An aspartate on a loop, just ahead of a helix bearing a tyrosine, marked the site studied on the target, a DUF1465 family protein from Sphingomonadales. The binder was a nanobody, numbered here sequentially along its chain. All structures and binding outcomes were predictions from modelled interfaces, and none was measured.

Target sequence: MHAAASFRPRLVETLYHEAIELSDVVRECFDLSDAEARAAPVDDPYKLALSCEALRATTRMMHAVAWLLNNRAFHRGQMSEFQLRRTGGLTSLPERDPNRIALLPTRLRALVEQTEAFYNRLLRLQAQWNAAESGPPPAVDAMQRQIAEAFRKAS

Starting nanobody: EVQLVESGGGLVQAGGSLRLSCAASGFTFPPNRMTWYRQAPGKEREWVAAIVSGGYTWYADSVKGRFTISRDNSKNTVYLQMNSLKPEDTAVYYCNVIASTDGGRPEFYWGQGTQVTVSS

The two are predicted to dock like this:
Amino acid sequence: MHAAASFRPRLVETLYHEAIELSDVVRECFDLSDAEARAAPVDDPYKLALSCEALRATTRMMHAVAWLLNNRAFHRGQMSEFQLRRTGGLTSLPERDPNRIALLPTRLRALVEQTEAFYNRLLRLQAQWNAAESGPPPAVDAMQRQIAEAFRKAS
Amino acid sequence: EVQLVESGGGLVQAGGSLRLSCAASGFTFPPNRMTWYRQAPGKEREWVAAIVSGGYTWYADSVKGRFTISRDNSKNTVYLQMNSLKPEDTAVYYCNVIASTDGGRPEFYWGQGTQVTVSS
């Protein structure tokens, strides 16, 4: 939580702006593709693939933006560390179906992959930040060791 | 310019076979999905089969087990082997791809179609 934490506010702002830009691109590209797909018959597997992948991409970006906003609020002093931890953090989301993604045009596939990569990057950051916060317990002791020891063991 | 050229249609008796082909060209990126549709007179266009560049396929229930879609990625050509043909299969068969021409937004492109007529 020490030197590494001093980079977090600036990094959170950079990632937030990246997430907003990516979210806008996701919405625009999938909305336009859906409009063009409406003429296709209802049983064309492209329609389901487009809808499912739009939902997967939108869901990843919604969770990413929420996580970044919570961290921003924390770093601005608008949320305590306890409140931040109670927001639940990022979790793994459903994996891709390779056959369904293969139905998408190249640009939409690249966009889906970009949202997956962005979300996975945030998962890795969260894991790193959680590990830094869980560093070794303070040495107890020594002094009224016994009290300090008991304090130390309050996990 | 994106071009789709269908071929292989014709007149055949019920129980017979035909093989349709469609060559696609003129796109900036190779199409991932290549698809066959058909339209009988007085009816709405109906999806028949799809294939992706990795070889995975989908079929409409009405043709499953009788039709086989395949592709040659080096030629950007899709095929439809139609066996055990029925009079209900009579339609104009259309090839379709979703492609980009100038790095822009992907669009649907259609061939002019090839007539398949199955007589009893």
């Amino acid at each position: 939580m020490h030197a590494a934490a001093s980079f977090r506010p600036r990094l959170v702002e950079t990632l937030y702006h990246e997430a907003i830009e990516l979210s806008d691109v996701v919405r625009e590209c999938f909305d336009l593709s859906d409009a063009e797909a409406r003429a296709a018959p209802v049983d064309d597997p492209y329609k389901l693939a487009l809808s499912c992948e739009a939902l997967r991409a939108t869901t990843r970006m919604m969770h990413a933006v929420a996580w970044l906003l919570n961290n921003r609020a924390f770093h601005r002093g608008q949320m305590s560390e306890f409140q931040l931890r109670r927001t639940g953090g990022l979790t793994s989301l459903p994996e891709r179906d390779p056959n369904r993604i293969a139905l998408l045009p190249t640009r939409l596939r690249a966009l889906v992959e970009q949202t997956e990569a962005f979300y996975n990057r945030l998962l890795r950051l969260q894991a790193q930040w959680n590990a830094a916060e869980s560093g070794p317990p303070p040495a107890v002791d020594a002094m009224q060791r016994q009290i300090a020891e008991a304090f130390r063991k309050a996990s | 310019e994106v071009q789709l050229v269908e071929s292989g249609g014709g007149l055949v008796q019920a129980g017979g076979s035909l093989r349709l082909s469609c060559a696609a060209s003129g796109f900036t990126f190779p199409p991932n999905r290549m698809t066959w549709y058909r339209q009988a007179p007085g009816k709405e266009r109906e999806w028949v089969a799809a294939i992706v560049s990795g070889g995975y396929t989908w079929y409409a229930d009405s043709v499953k087990g009788r039709f086989t879609i395949s592709r040659d990625n080096s030629k950007n050509t899709v095929y439809l082997q139609m066996n055990s043909l029925k009079p209900e299969d009579t339609a104009v068969y259309y090839c379709n791809v979703i492609a980009s021409t100038d790095g822009g937004r992907p669009e649907f492109y259609w061939g002019q179609g090839t007539q398949v007529t199955v007589s009893s």

In the starting model, that aspartate, Asp44, formed a salt bridge with the nanobody's Arg33 and a hydrogen bond with its Tyr37. The target's Tyr46 lay against the nanobody's Arg33, Ile98 and Phe108. Each design was built on the running best and compared with it.

The first design changed Ser100 to Ile in CDR3, where the serine grazed the target's Arg107. Recognition was predicted to deteriorate. No reliable pose emerged, though a branched hydrocarbon may have been unwelcome in these polar surroundings.

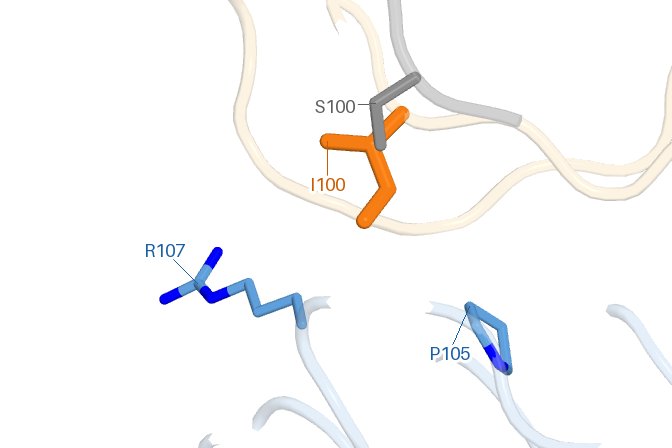
Ser100 to Ile is shown near the target's Pro105 and Arg107, with the old side chain gray, the new one orange and target residues blue. The close-ups each come from a single predicted structure, whose polar contacts are dashed; the text counts only contacts that most of the models share.

Pro106 to Asn replaced a CDR3 ring resting on the target's Pro105. As modelled, it appeared to impair binding. The complex could not be placed with confidence; proline probably supplied both nonpolar contact and loop stiffness.

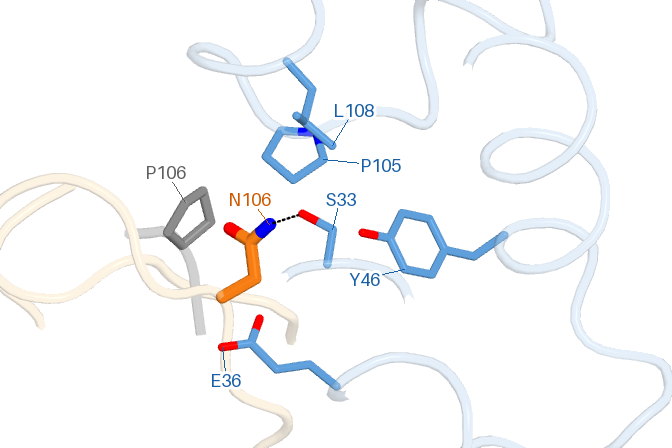
Pro106 to Asn is shown with the target's Glu36, Tyr46, Pro105 and Leu108.

In CDR1, Phe29 to Met altered a residue that only brushed the target's Thr106. The computed outcome was negative for binding. No dependable pose resulted, and so faint a contact did not explain the loss.

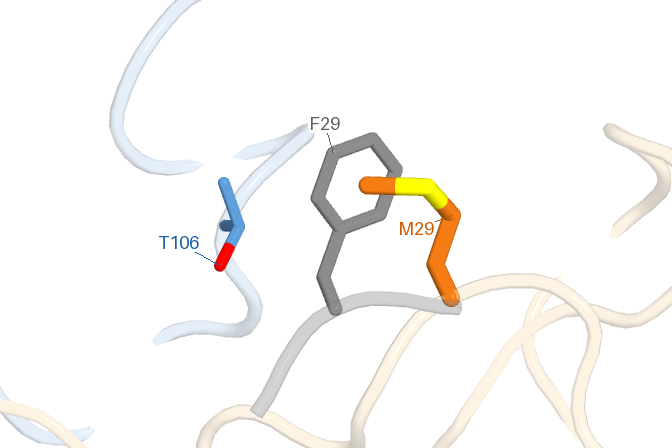
Phe29 to Met is shown beside the target's Thr106.

Phe108 to Trp enlarged a CDR3 ring lying against the target's Glu36, Ala37 and Tyr46. This sequence was predicted to bind more tightly and became the running best. The indole kept those partners and also reached the target's Ala40, suggesting that it covered the surface more fully.

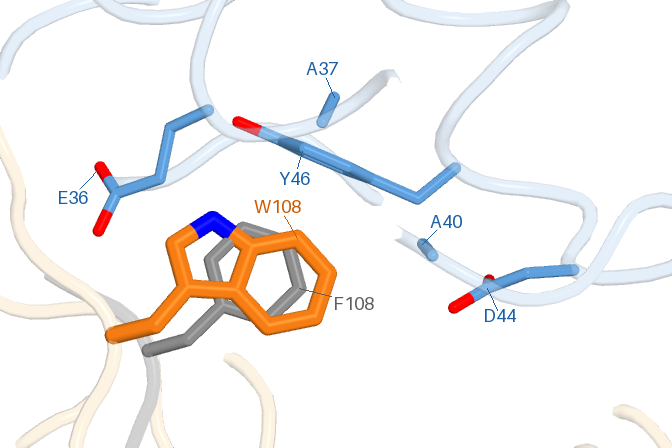
Phe108 to Trp is shown with the target's Glu36, Ala37, Ala40 and Tyr46.

The next design combined Ile98 to Leu with Gly104 to Glu in CDR3. The isoleucine had contacted the target's Tyr46 and Pro105, while the glycine now only skimmed its Arg107. Once both were introduced, the predicted interaction weakened greatly. No credible pose remained, and this design alone could not apportion the loss.

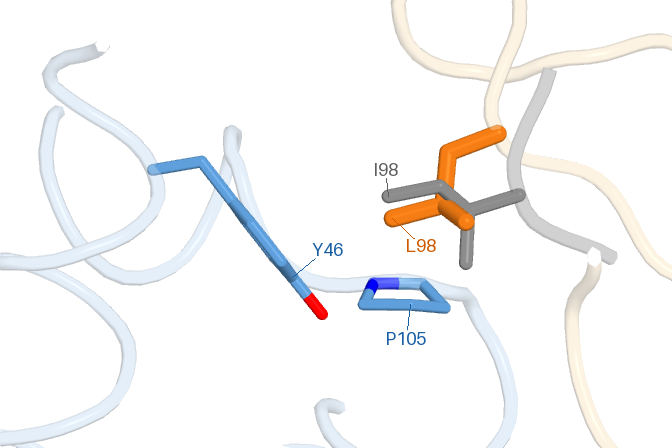
Ile98 to Leu is shown with the target's Tyr46 and Pro105.

Gly104 to Gln changed only the glycine near the target's Arg107. Recognition was expected to deteriorate. Glutamine made equally little contact, while the nanobody's Arg105 lost a salt bridge to the target's Glu36 and Pro106 parted from the target's Leu108. The mutation may therefore have shifted the adjoining loop.

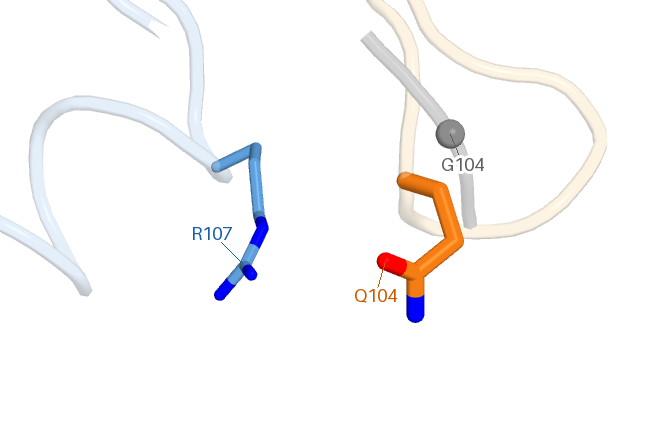
Gly104 to Gln is shown beside the target's Arg107.

Arg33 to Leu replaced the CDR1 residue that paired with the target's Asp44 and lay along its Tyr46 and Leu103. Modelled binding was severely impaired, and the pose was uncertain. Leucine offered hydrocarbon but no partner for the carboxylate, a likely cause of the loss.

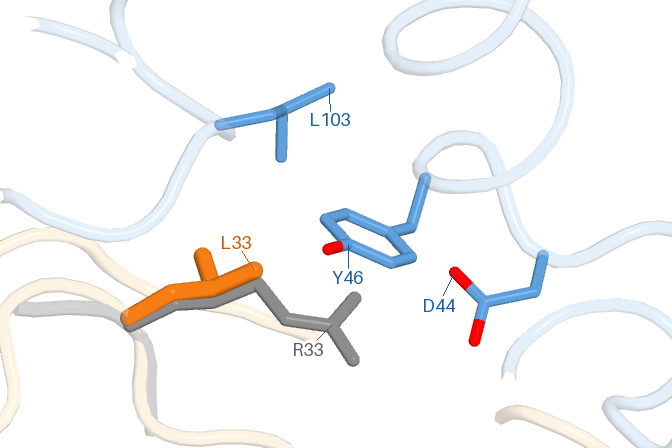
Arg33 to Leu is laid onto the earlier design's pose, with the target's Asp44, Tyr46 and Leu103.

Trp108 to Gln exchanged the ring spanning the target's Glu36, Ala37, Ala40 and Tyr46 for an amide. Against the running best, the computed outcome was strongly negative. No convincing complex formed, plausibly because a flexible polar chain could not cover the alanines and tyrosine as an aromatic face did.

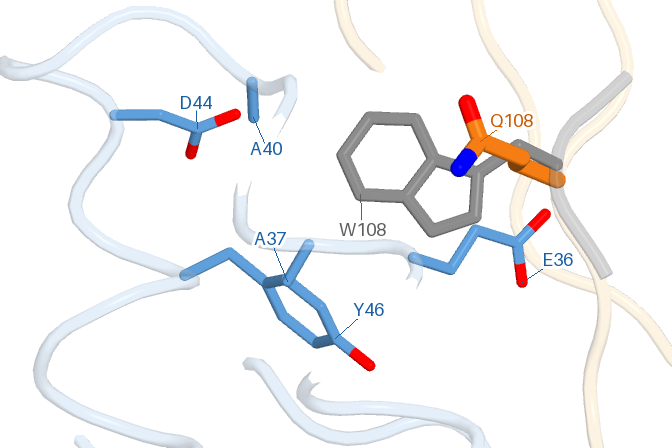
Trp108 to Gln is laid onto the earlier design's pose, with the target's Glu36, Ala37, Ala40 and Tyr46.

Arg105 to Tyr altered a CDR3 residue that touched the target's Leu32 and formed a salt bridge with its Glu36. The sequence was predicted to bind about as tightly as before, and arginine was retained. Tyrosine settled against the target's Cys29 and Leu32, so added packing may have offset the missing charge pair.

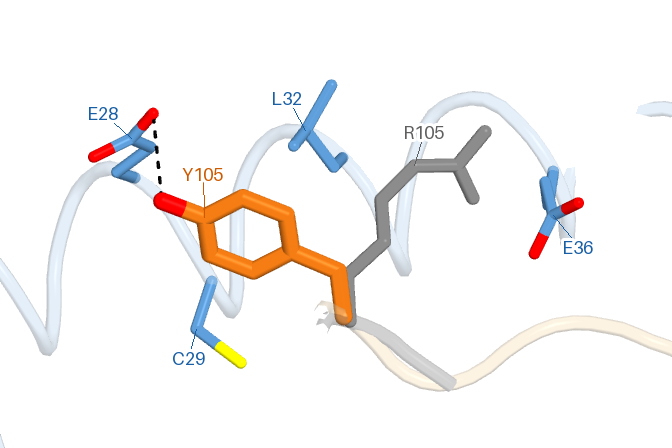
Arg105 to Tyr is shown with the target's Cys29, Leu32 and Glu36.

Ile98 to Leu was then made alone, at the contact with the target's Tyr46 and Pro105. The predicted interaction weakened sharply, leaving no reliable pose. Leucine was thus sufficient for a loss like that of the earlier pair. Since the two residues are isomers, the position of the branch probably mattered.

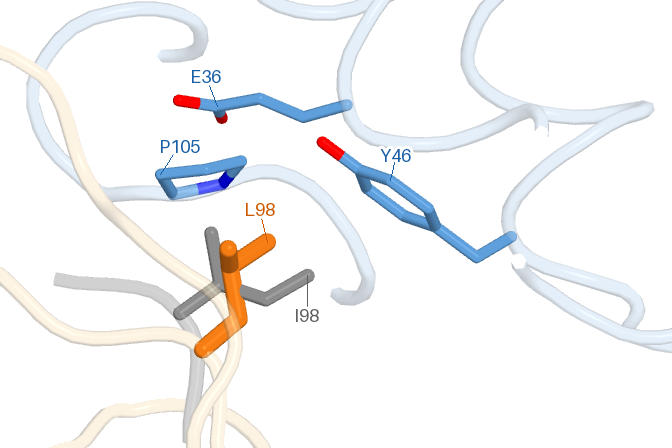
Ile98 to Leu is shown with the target's Glu36, Tyr46 and Pro105.

Arg33 to Lys was paired with Ile98 to Met. Both original residues touched the target's Tyr46, with the arginine also engaging its Asp44 and Leu103, and the isoleucine its Pro105. Recognition was predicted to deteriorate greatly, and no pose could be trusted. Preserving charge and hydrophobicity was apparently insufficient, although either mutation could have been responsible.

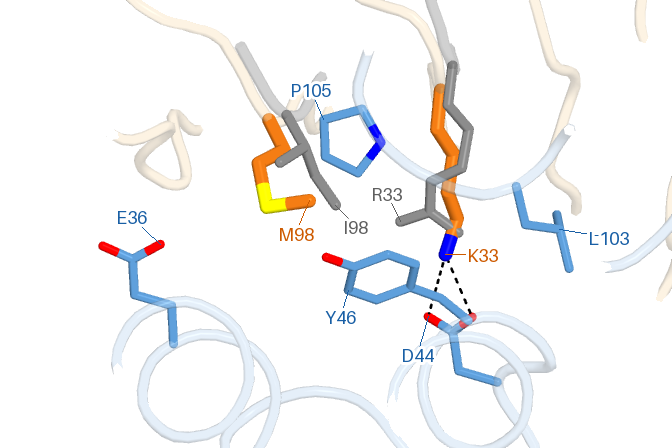
Arg33 to Lys and Ile98 to Met are shown with the target's Asp44, Tyr46, Leu103 and Pro105.

In CDR2, Trp58 to Tyr changed a ring set against the target's Pro45, Asn99 and Leu103. It appeared to enhance modelled binding and joined Trp108 in the running best. Tyrosine stayed against Asn99 and Leu103 and added a hydrogen bond to the Asn99 backbone, while the backbone of the nanobody's Trp47 bonded to the target's Asp43. These bonds may have outweighed packing lost at the target's Pro41, Pro45 and Pro105.

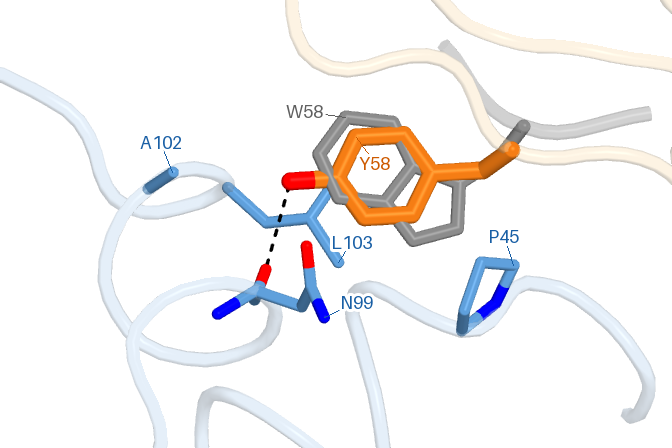
Trp58 to Tyr is shown with the target's Pro45, Asn99 and Leu103.

Nearby, Tyr56 to Ile replaced a ring resting on the target's Asn99 and Ala102. The computed outcome was essentially flat, and tyrosine stayed. Isoleucine scarcely reached either residue, which suggested that this packing contributed little.

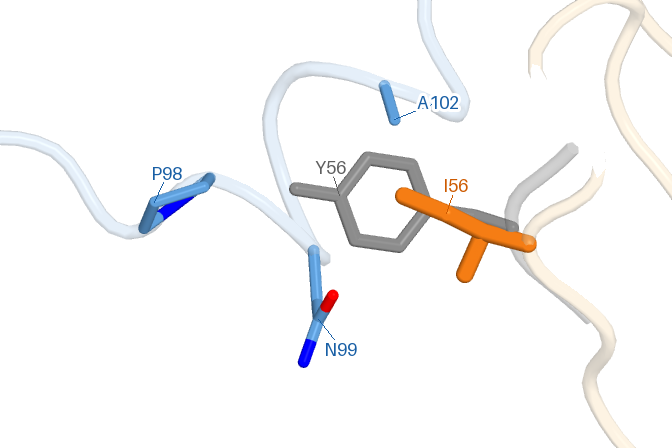
Tyr56 to Ile is shown with the target's Pro98, Asn99 and Ala102.

Val52 to Ile in CDR2 accompanied Trp108 to Thr. The valine had met the target's Ala102 and Leu103, and the tryptophan its Ala37, Ala40 and Tyr46. This sequence was predicted to bind far more loosely and gave no dependable pose. Loss of the indole was a plausible cause, given the glutamine result, but the effect of Ile52 was not isolated.

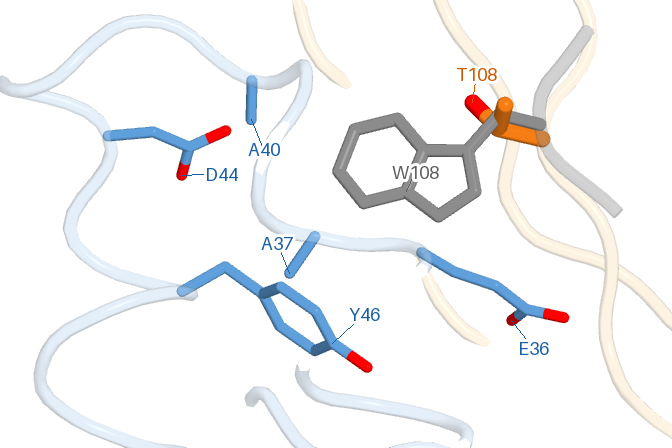
Trp108 to Thr is laid onto the earlier design's pose, with the target's Ala37, Ala40 and Tyr46.

Ile98 to Phe put a ring where isoleucine now contacted only the target's Tyr46. Once it was introduced, the modelled interaction weakened greatly. Phenylalanine met the target's Glu36 and Pro105 instead of Tyr46. The nanobody's Trp108 gained a hydrogen bond to the target's backbone at Glu36, while its Asn32 lost one at Ala102. As with leucine, hydrophobicity seemed no substitute for the shape of isoleucine.

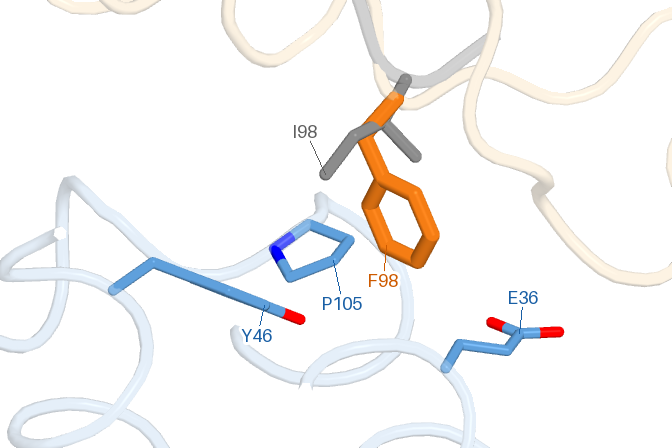
Ile98 to Phe is shown with the target's Glu36, Tyr46 and Pro105.

Arg33 to Lys was next made alone, at the contact with the target's Asp44, Tyr46 and Leu103. Recognition was expected to deteriorate severely, and no clear pose emerged. Together with the leucine result, this implied a need for arginine's reach and flat guanidinium group, which can bond to a carboxylate while packing beside a ring.

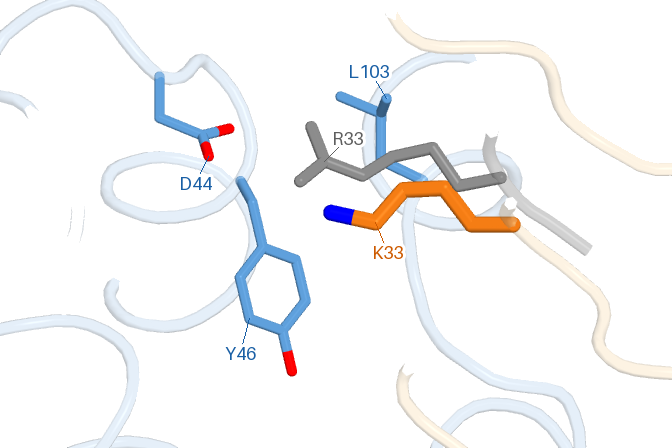
Arg33 to Lys is shown with the target's Asp44, Tyr46 and Leu103.

Pro31 to Asp in CDR1 and Ser100 to Asp in CDR3 changed residues without persistent target contacts in the running best. The pair appeared to enhance modelled binding and was carried forward. Asp31 hydrogen-bonded through its backbone to the target's Arg109, and Asp100 bonded to the target's Thr106 and the backbone of its Arg107. Packing returned at the target's Pro45 and Pro105, although the nanobody's Asn32 and Trp47 lost hydrogen bonds. Acidic residues plausibly suited this arginine-bearing stretch, but neither mutation could be credited alone.

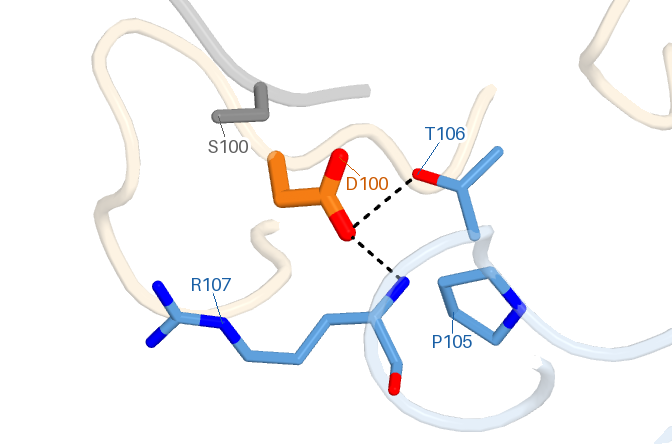
Ser100 to Asp is shown with the target's Pro105, Thr106 and Arg107, the old binder laid onto the new pose.

Gly104 to Pro constrained the CDR3 position that skimmed the target's Arg107. The computed outcome was about level with the running best, and glycine was kept. Proline lay against the target's Leu32. Its tolerance suggested that the earlier loss with glutamine did not reflect a strict need for glycine's flexibility.

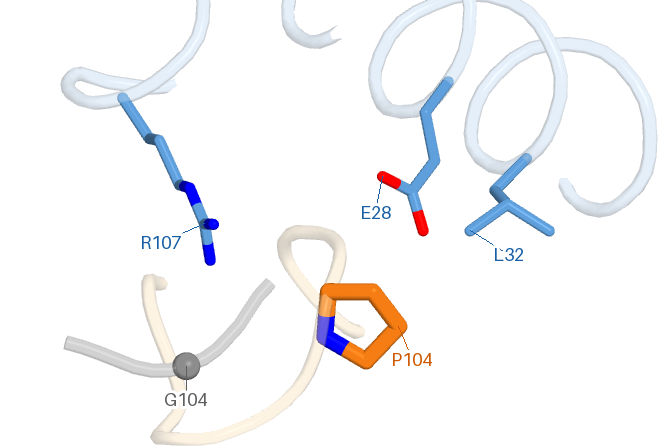
Gly104 to Pro is shown with the target's Glu28, Leu32 and Arg107, the old binder laid onto the new pose.

The best design overall carried Pro31 to Asp, Trp58 to Tyr, Ser100 to Asp and Phe108 to Trp. It was predicted to bind far better than the start, with moderate confidence in its interface.

Its sequence was: EVQLVESGGGLVQAGGSLRLSCAASGFTFPDNRMTWYRQAPGKEREWVAAIVSGGYTYYADSVKGRFTISRDNSKNTVYLQMNSLKPEDTAVYYCNVIADTDGGRPEWYWGQGTQVTVSS

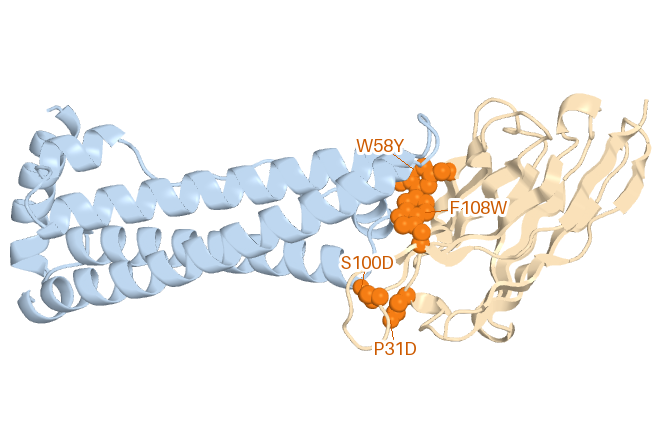
The whole final complex is shown with the target pale blue, the binder pale orange and side chains differing from the start as orange spheres.

Taken together, the predictions favored a binder that surrounded the target's Asp44 and Tyr46 with arginine at position 33, isoleucine at 98 and a broad aromatic, preferably tryptophan, at 108. The framework's Tyr37 and Trp47 also contacted the Asp44 loop but were never varied. Around this core, the models preferred a hydrogen-bonding tyrosine at 58, proline at 106, phenylalanine at 29, and aspartates at 31 and 100, tested together, facing the target's Thr106, Arg107 and Arg109. Binder positions 56 and 105 tolerated the replacements tried, and 104 accepted proline but fared worse with glutamine. The predictions argued against isoleucine at 100 and, most strongly, against removing the ring at 108 or making even conservative substitutions at 33 and 98.